# Fitting a nanobody to a DUF2812 domain-containing protein

This site on the DUF2812 domain-containing protein from Clostridium beijerinckii poses a mixed chemical problem. Its strands and loops present greasy side chains that cost energy to leave in water, alongside lysines and backbone groups that cost energy to bury without a partner. A binder, here a 126-residue nanobody, has to accommodate both. The structures and binding outcomes below are all computed predictions, with no measurements behind them.

Target sequence: MFGTKYIMSKGLSFAEYEEMQMLSEYASRGWKLEKFAFMGYKLKKAEPEKLQYALDYRINPDEEYFSYFNEAGWTNVCSIGNIIHIFSAPEGTKKFILIMILK

Starting nanobody: QVQLQESGGGLVQAGGSLRLSCAASGGITSSYGMAWFRQAPGKAREFAAGINAEDGDADYEDSVKGRFTISRDNAKNTMYLQMNSLKPEDTAVYYCAAARIPFNPFTGPAEGIQYWGKGTQVTVSS

Folding the sequences together gives this model.
């Protein structure tokens, strides 16, 4: 109950990078992204961790889509509508954009 | 054509309870997420509690956790906010809001709050 937190999104179309940075800052303070919530995010209390977050748009992806990112150190955290997917990785992991190019 | 109608507000003493209702009509369906926002005098309108349309999961603003419970009756197309252990700080106009999910990824979730109710006043006296 007190181990969760809600934050409202400002909109992904124009603030995507800033929102992924916001999620990283919360993770460093012990609030890790759990899932999408009403117009925003649900975070869960956890040990502070230096994480980077990234978002990808892919309509109804197959298992190989997730496997490509996972093999590079990026784990799918949550998705909405099977279209918008947020991944996390430890700080210092190979940049998300380089992984997308290899696909 | 789409309307949200709040009811159940009023004056109550600190420690008391109220139950707010939000009846939805005119094409709002179970594919919409719904939420309560509140606006205290002199402050911005802020999120209080919400329900995700996809899985029905509820989320709460920190100051109301454990005291407020949001629920939804899909058959009646009505959302409720049970407010217990009310405090003077809970005094506000409470608004019902609806947002479509899933959304078009190019427009982002900020455009997703399509409908607002007119609000219902809750006043908690000390």
């Amino acid at each position: 109950m007190f181990g969760t937190k809600y934050i409202m999104s400002k909109g992904l179309s124009f603030a995507e990078y800033e929102e992924m940075q916001m999620l990283s800052e919360y993770a460093s303070r012990g609030w890790k992204l759990e899932k999408f919530a009403f117009m925003g995010y649900k975070l869960k209390k956890a040990e502070p961790e230096k994480l980077q977050y990234a978002l990808d748009y892919r309509i109804n992806p197959d298992e190989e889509y997730f496997s490509y990112f996972n093999e590079a150190g990026w784990t799918n955290v949550c998705s909405i509508g099977n279209i918008i997917h947020i991944f996390s990785a430890p700080e210092g992991t190979k940049k998300f954009i380089l992984i997308m190019i290899l696909k | 054509q789409v309307q949200l109608q709040e009811s159940g507000g009023g004056l109550v003493q600190a420690g008391g309870s109220l139950r707010l209702s939000c009846a939805a009509s005119g094409g709002i369906t179970s594919s919409y997420g719904m939420a309560w926002f509140r606006q205290a005098p002199g402050k911005a309108r802020e999120f209080a509690a919400g329900i995700n349309a996809e899985d029905g999961d509820a989320d709460y603003e920190d100051s109301v956790k454990g005291r407020f419970t949001i629920s939804r009756d899909n058959a009646k197309n009505t959302m409720y906010l049970q407010m217990n252990s009310l405090k003077p700080e809970d005094t506000a106009v409470y608004y019902c809001a609806a947002a479509r999910i899933p959304f078009n990824p190019f427009t982002g979730p900020a455009e997703g709050i399509q409908y607002w109710g007119k609000g219902t006043q809750v006043t908690v006296s000390s």

Numbering is sequential along each chain, with no antibody scheme applied. Initially, binder residues A35, F37, F47, A99 and I113 surround target F38. The CDR2 aspartates D55, D57 and D59 form salt bridges to the target's K35 and K42, while CDR3 lies over target M39, Y57, I80 and I84.

## N104G and P109G

The variant carrying N104->G and P109->G, both in CDR3, shows improved predicted binding over the start. Position 104 has no stable contact before or after. At 109, proline's packing against target M39 gives way to a hydrogen bond between the glycine backbone and that of target S9. Added flexibility may let the loop settle differently, though neither swap can be credited alone. Both are carried forward.

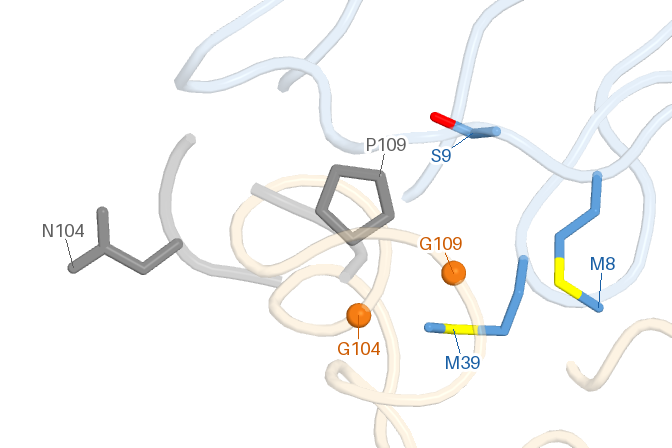
P109->G and N104->G near target M8, S9 and M39, with the old binder laid onto the new pose, old side chains in gray, new in orange and target residues in blue. In every panel, a dashed line is a polar contact in that particular model; the discussion ignores those that don't recur across predictions.

## G33D

G33->D in CDR1 leaves the modelled hold far looser than in the best design so far. Glycine only grazes target F38, whereas aspartate presses against it. Binder N52 loses its hydrogen bond to the target F36 backbone, and binder E54 comes off target I80. A carboxylate against a phenyl ring probably pays for desolvation with little in return. The swap is dropped.

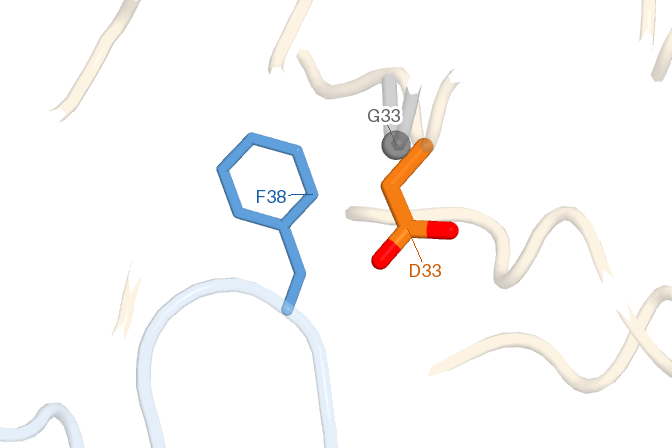
G33->D beside target F38.

## I51V and A58G

Introduced together into CDR2, I51->V and A58->G are a predicted setback and are not kept. Before and after, position 51 merely brushes target F38, and 58 target K42. Elsewhere, binder F37 leaves target M8 and F38, and binder D57 loses its bridge to target K42, although binder D59 gains a hydrogen bond to the F38 backbone. The trimmed side chains may have been supporting their neighbours.

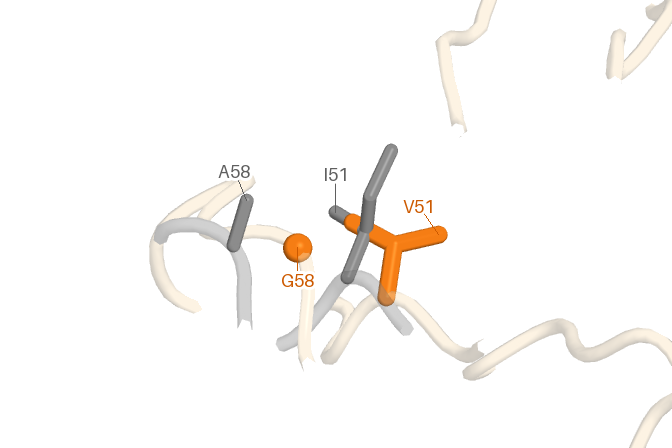
A58->G and I51->V, with no target residue near enough to draw.

## G33D and G109K

With G33->D in CDR1 and G109->K in CDR3, computed affinity falls steeply. No reliable pose emerges, so the fate of the backbone bond from binder 109 to target S9 is unknown. Since the aspartate is damaging alone, the lysine cannot be judged. Neither is retained.

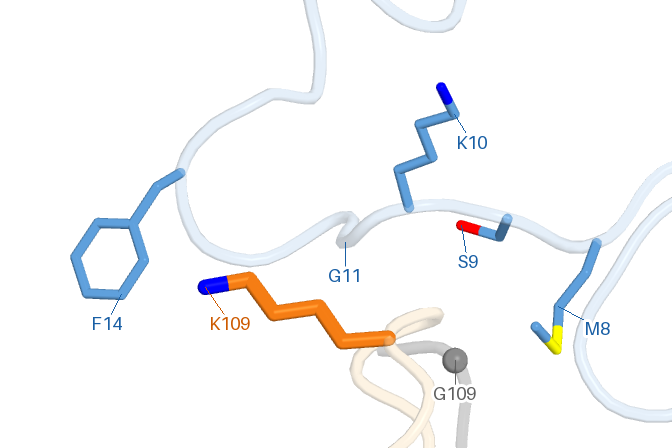
G109->K with target M8, S9, K10, G11 and F14.

## T107Y

Predicted binding after T107->Y in CDR3 remains comparable. Threonine skims target G11 and S13, and tyrosine likewise skims K10 and G11, so the ring apparently finds little to bury itself against. Binder I113 picks up target M39 without evident benefit, and threonine stays.

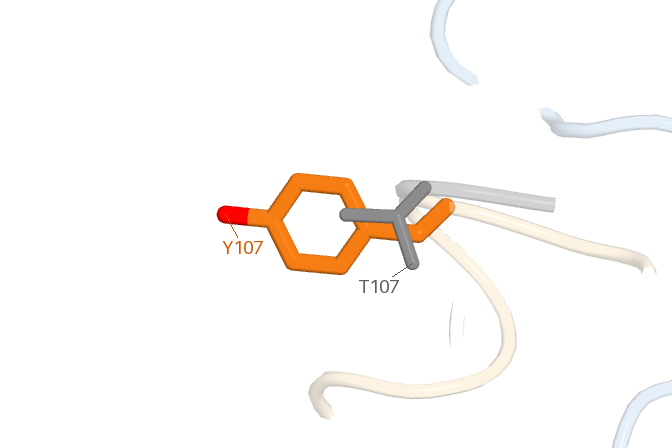
T107->Y, with no target residue close enough to show.

## G50S and G108R

The design with G50->S in CDR2 and G108->R in CDR3 shows greatly reduced predicted binding. Serine leans on target F38, which glycine hardly reached, and binder F37 and F47 both lose target M8. Arginine, like the glycine before it, makes only glancing contact around target K10 and G11. Crowding at F38 and a positive charge near K10 are both plausible causes, and both swaps are discarded.

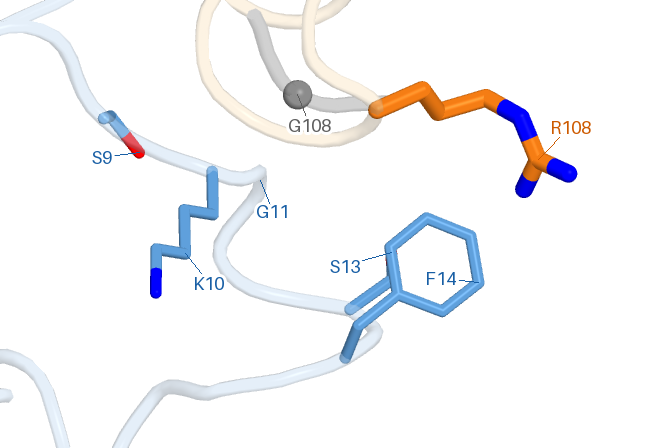
G108->R beside target S9, K10, G11, S13 and F14.

## P102V

P102->V in CDR3 leaves the expected hold about as it was. Proline rests on target I83, while valine scarcely reaches it, suggesting that this particular contact contributes little. Proline is retained.

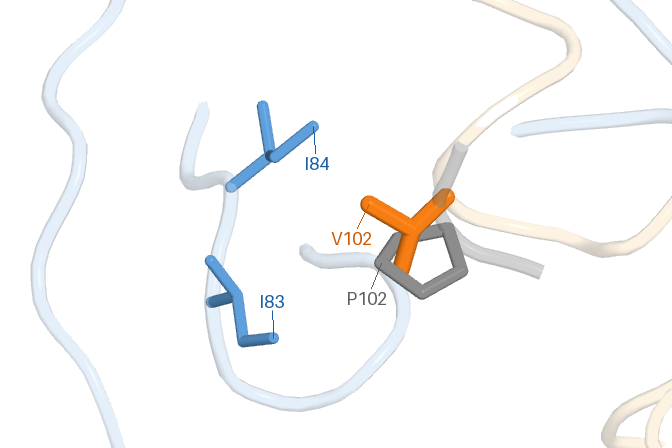
P102->V with target I83 and I84.

## P105I

Introduced into CDR3, P105->I is a predicted improvement. In the best design so far, proline lies against target L12 and shares a backbone hydrogen bond with it. Isoleucine keeps both and also reaches target S9, F36, M39 and G40, apparently filling a largely hydrophobic recess. Next door, binder F106 gains main-chain hydrogen bonds with target L12 and S13, while binder G109 loses its bond to target S9. Better packing and backbone pairing plausibly work together here. The swap joins the two glycines in the best design so far.

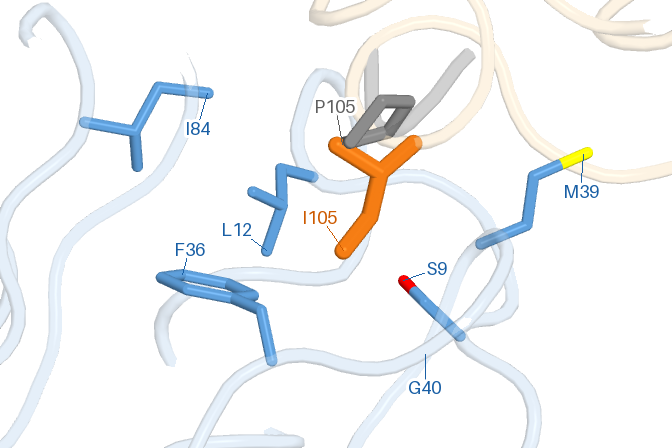
P105->I among target S9, L12, F36, M39, G40 and I84.

## A35Y and P102M

When A35->Y in CDR1 is combined with P102->M in CDR3, modelled affinity drops sharply. Alanine had contacted target F38, and proline target I83 and I84, but the new pose is too uncertain to interpret. Tyrosine may be too bulky beside F38, though methionine could share the blame. The pair is set aside.

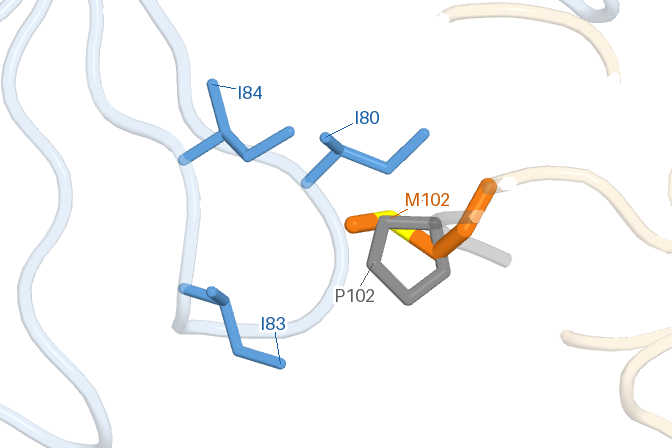
P102->M near target I80, I83 and I84.

## G104N and I113V

Computed binding deteriorates after the CDR3 swaps G104->N and I113->V. The restored asparagine sits against target M39, which glycine only brushed. Valine keeps isoleucine's contact with M39 but falls short of target F38. Either less cover for that ring or less backbone freedom at 104 could be responsible. Neither swap goes forward.

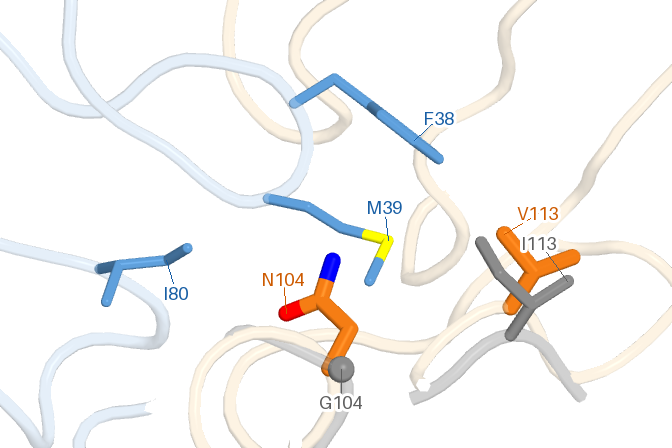
I113->V and G104->N with target F38, M39 and I80.

## P102G and G104S

The P102->G and G104->S variant shows much weaker predicted binding and is dropped. Glycine gives up proline's packing on target I83 and I84, serine stays at the fringe of target M39, and binder I105 loses target G40. Moving the flexible point of CDR3 may disturb its shape, but the two effects cannot be separated.

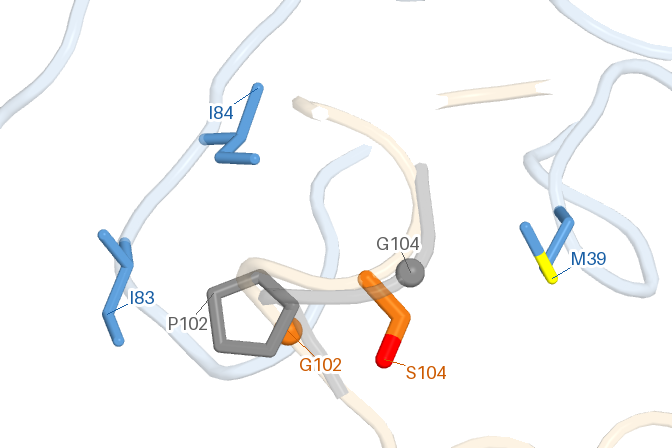
P102->G and G104->S near target M39, I83 and I84.

## G109P

G109->P leaves the predicted hold essentially unchanged. The restored CDR3 proline rests on target M8 and K10, whereas glycine lightly touched S9, K10 and M39. This hints that position 104 mattered more in the first design, although the loop has since acquired I105. Glycine stays.

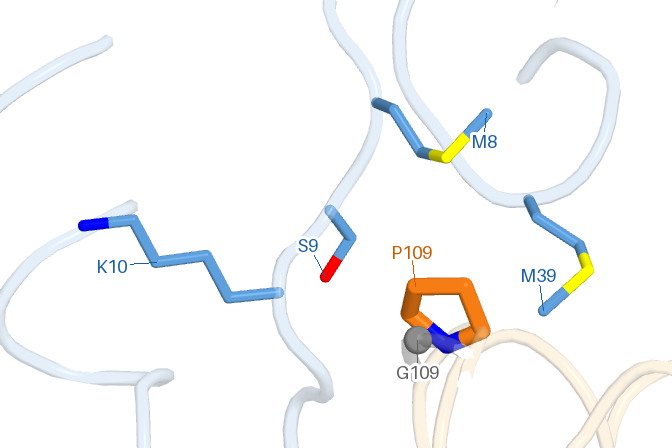
G109->P beside target M8, S9, K10 and M39.

## D59L

In CDR2, D59->L is a major setback for modelled binding. Leucine keeps the contacts with target Y6 and A37 and adds F38, but forfeits the salt bridge to target K42. Binder N52 shifts its hydrogen bond from the backbone of target F36 to that of F38, and binder E54 loses target I80 and G81. The charge pair probably holds CDR2 in register, which extra greasy contact cannot replace. Aspartate is kept.

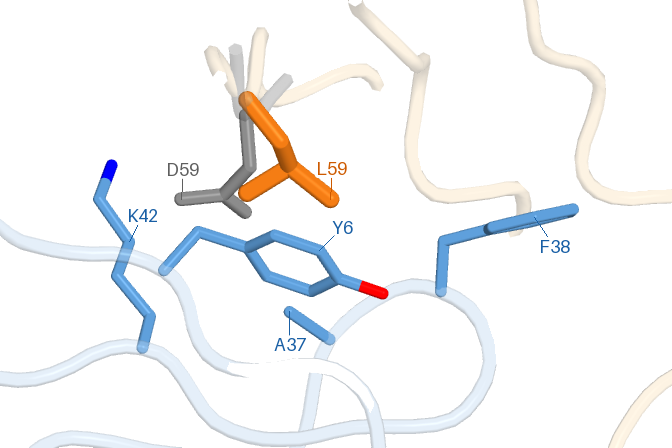
D59->L with target Y6, A37, F38 and K42.

## A35Q

With A35->Q in CDR1, expected affinity falls a long way. Glutamine reaches target M39 as well as F38, but the binder's framework rings F37 and F47 both lose F38, and F37 also leaves target M8. New CDR3 contacts with target F38 and I80 do not compensate. The longer, polar side chain seems to wedge the aromatic cluster apart, so alanine remains.

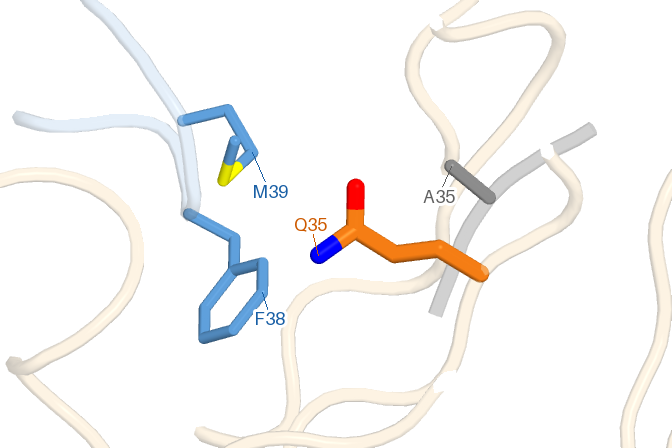
A35->Q beside target F38 and M39.

## F106W

Computed binding after F106->W in CDR3 stays comparable. Tryptophan preserves the backbone hydrogen bonds with target L12 and S13 and the packing on S13 and Y57, and adds packing on L12. The useful interactions are probably those that either aromatic residue supplies. Phenylalanine is retained.

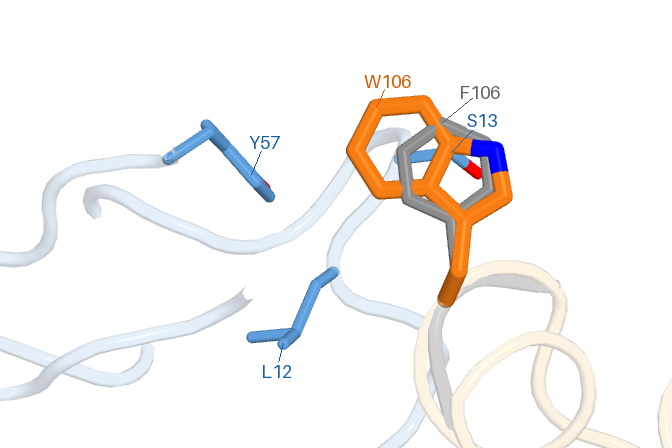
F106->W with target L12, S13 and Y57.

## N52R and I101L

The design combining N52->R in CDR2 and I101->L in CDR3 shows reduced predicted binding. Arginine keeps the hydrogen bond to the target F36 backbone but brings positive charge close to target K35. Leucine keeps target I80 and adds M39, while binder E54, P102 and I105 lose their packing on target I80, I83 and G40, respectively. Repulsion is a reasonable suspect, though leucine may also displace the loop. Neither is kept.

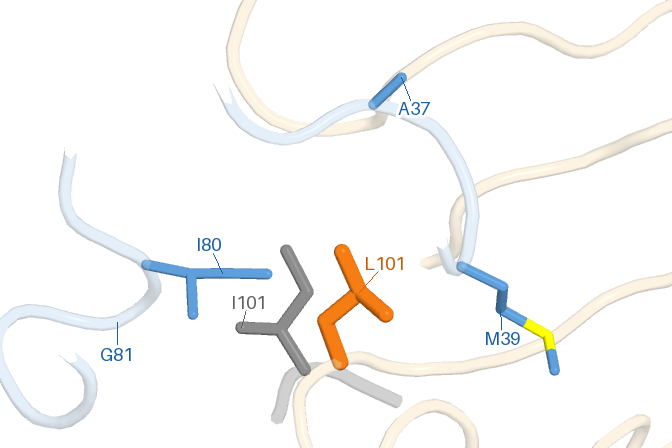
I101->L near target A37, M39, I80 and G81.

## The final design and what the target wants

The best design overall carries N104->G, P105->I and P109->G. It is predicted to bind far better than the start, with a confidently modelled interface.

Final sequence: QVQLQESGGGLVQAGGSLRLSCAASGGITSSYGMAWFRQAPGKAREFAAGINAEDGDADYEDSVKGRFTISRDNAKNTMYLQMNSLKPEDTAVYYCAAARIPFGIFTGGAEGIQYWGKGTQVTVSS

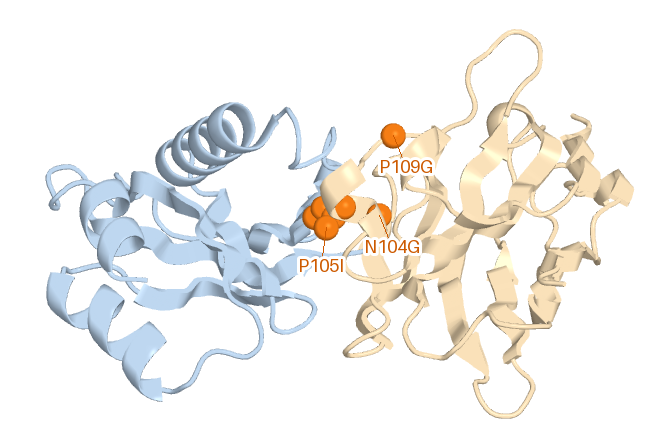
The whole final complex, with the target in pale blue, the binder in pale orange and side chains that differ from the start as orange spheres.

The predictions favor a close, nonpolar enclosure for target F38, built from aromatic binder F37 and F47, small A35 and A99, and aliphatic I113. Every design that puts a larger or more polar residue at binder 33, 35 or 50 fares much worse, although the change at 50 is never tested alone.

Opposite target K35 and K42, they favor an acidic CDR2, with the clearest evidence for D59, while binder N52 and E54 hydrogen-bond to the target backbone. Avoid trading the D59 salt bridge for hydrophobic contact, and be wary of adding positive charge nearby.

In CDR3, they favor a branched hydrophobe at 105 reaching toward target L12, F36 and M39, an aromatic residue at 106 with its backbone paired to target L12 and S13, and probably glycine at 104. Valine at 102, tyrosine at 107 and proline at 109 are tolerated but bring no predicted gain.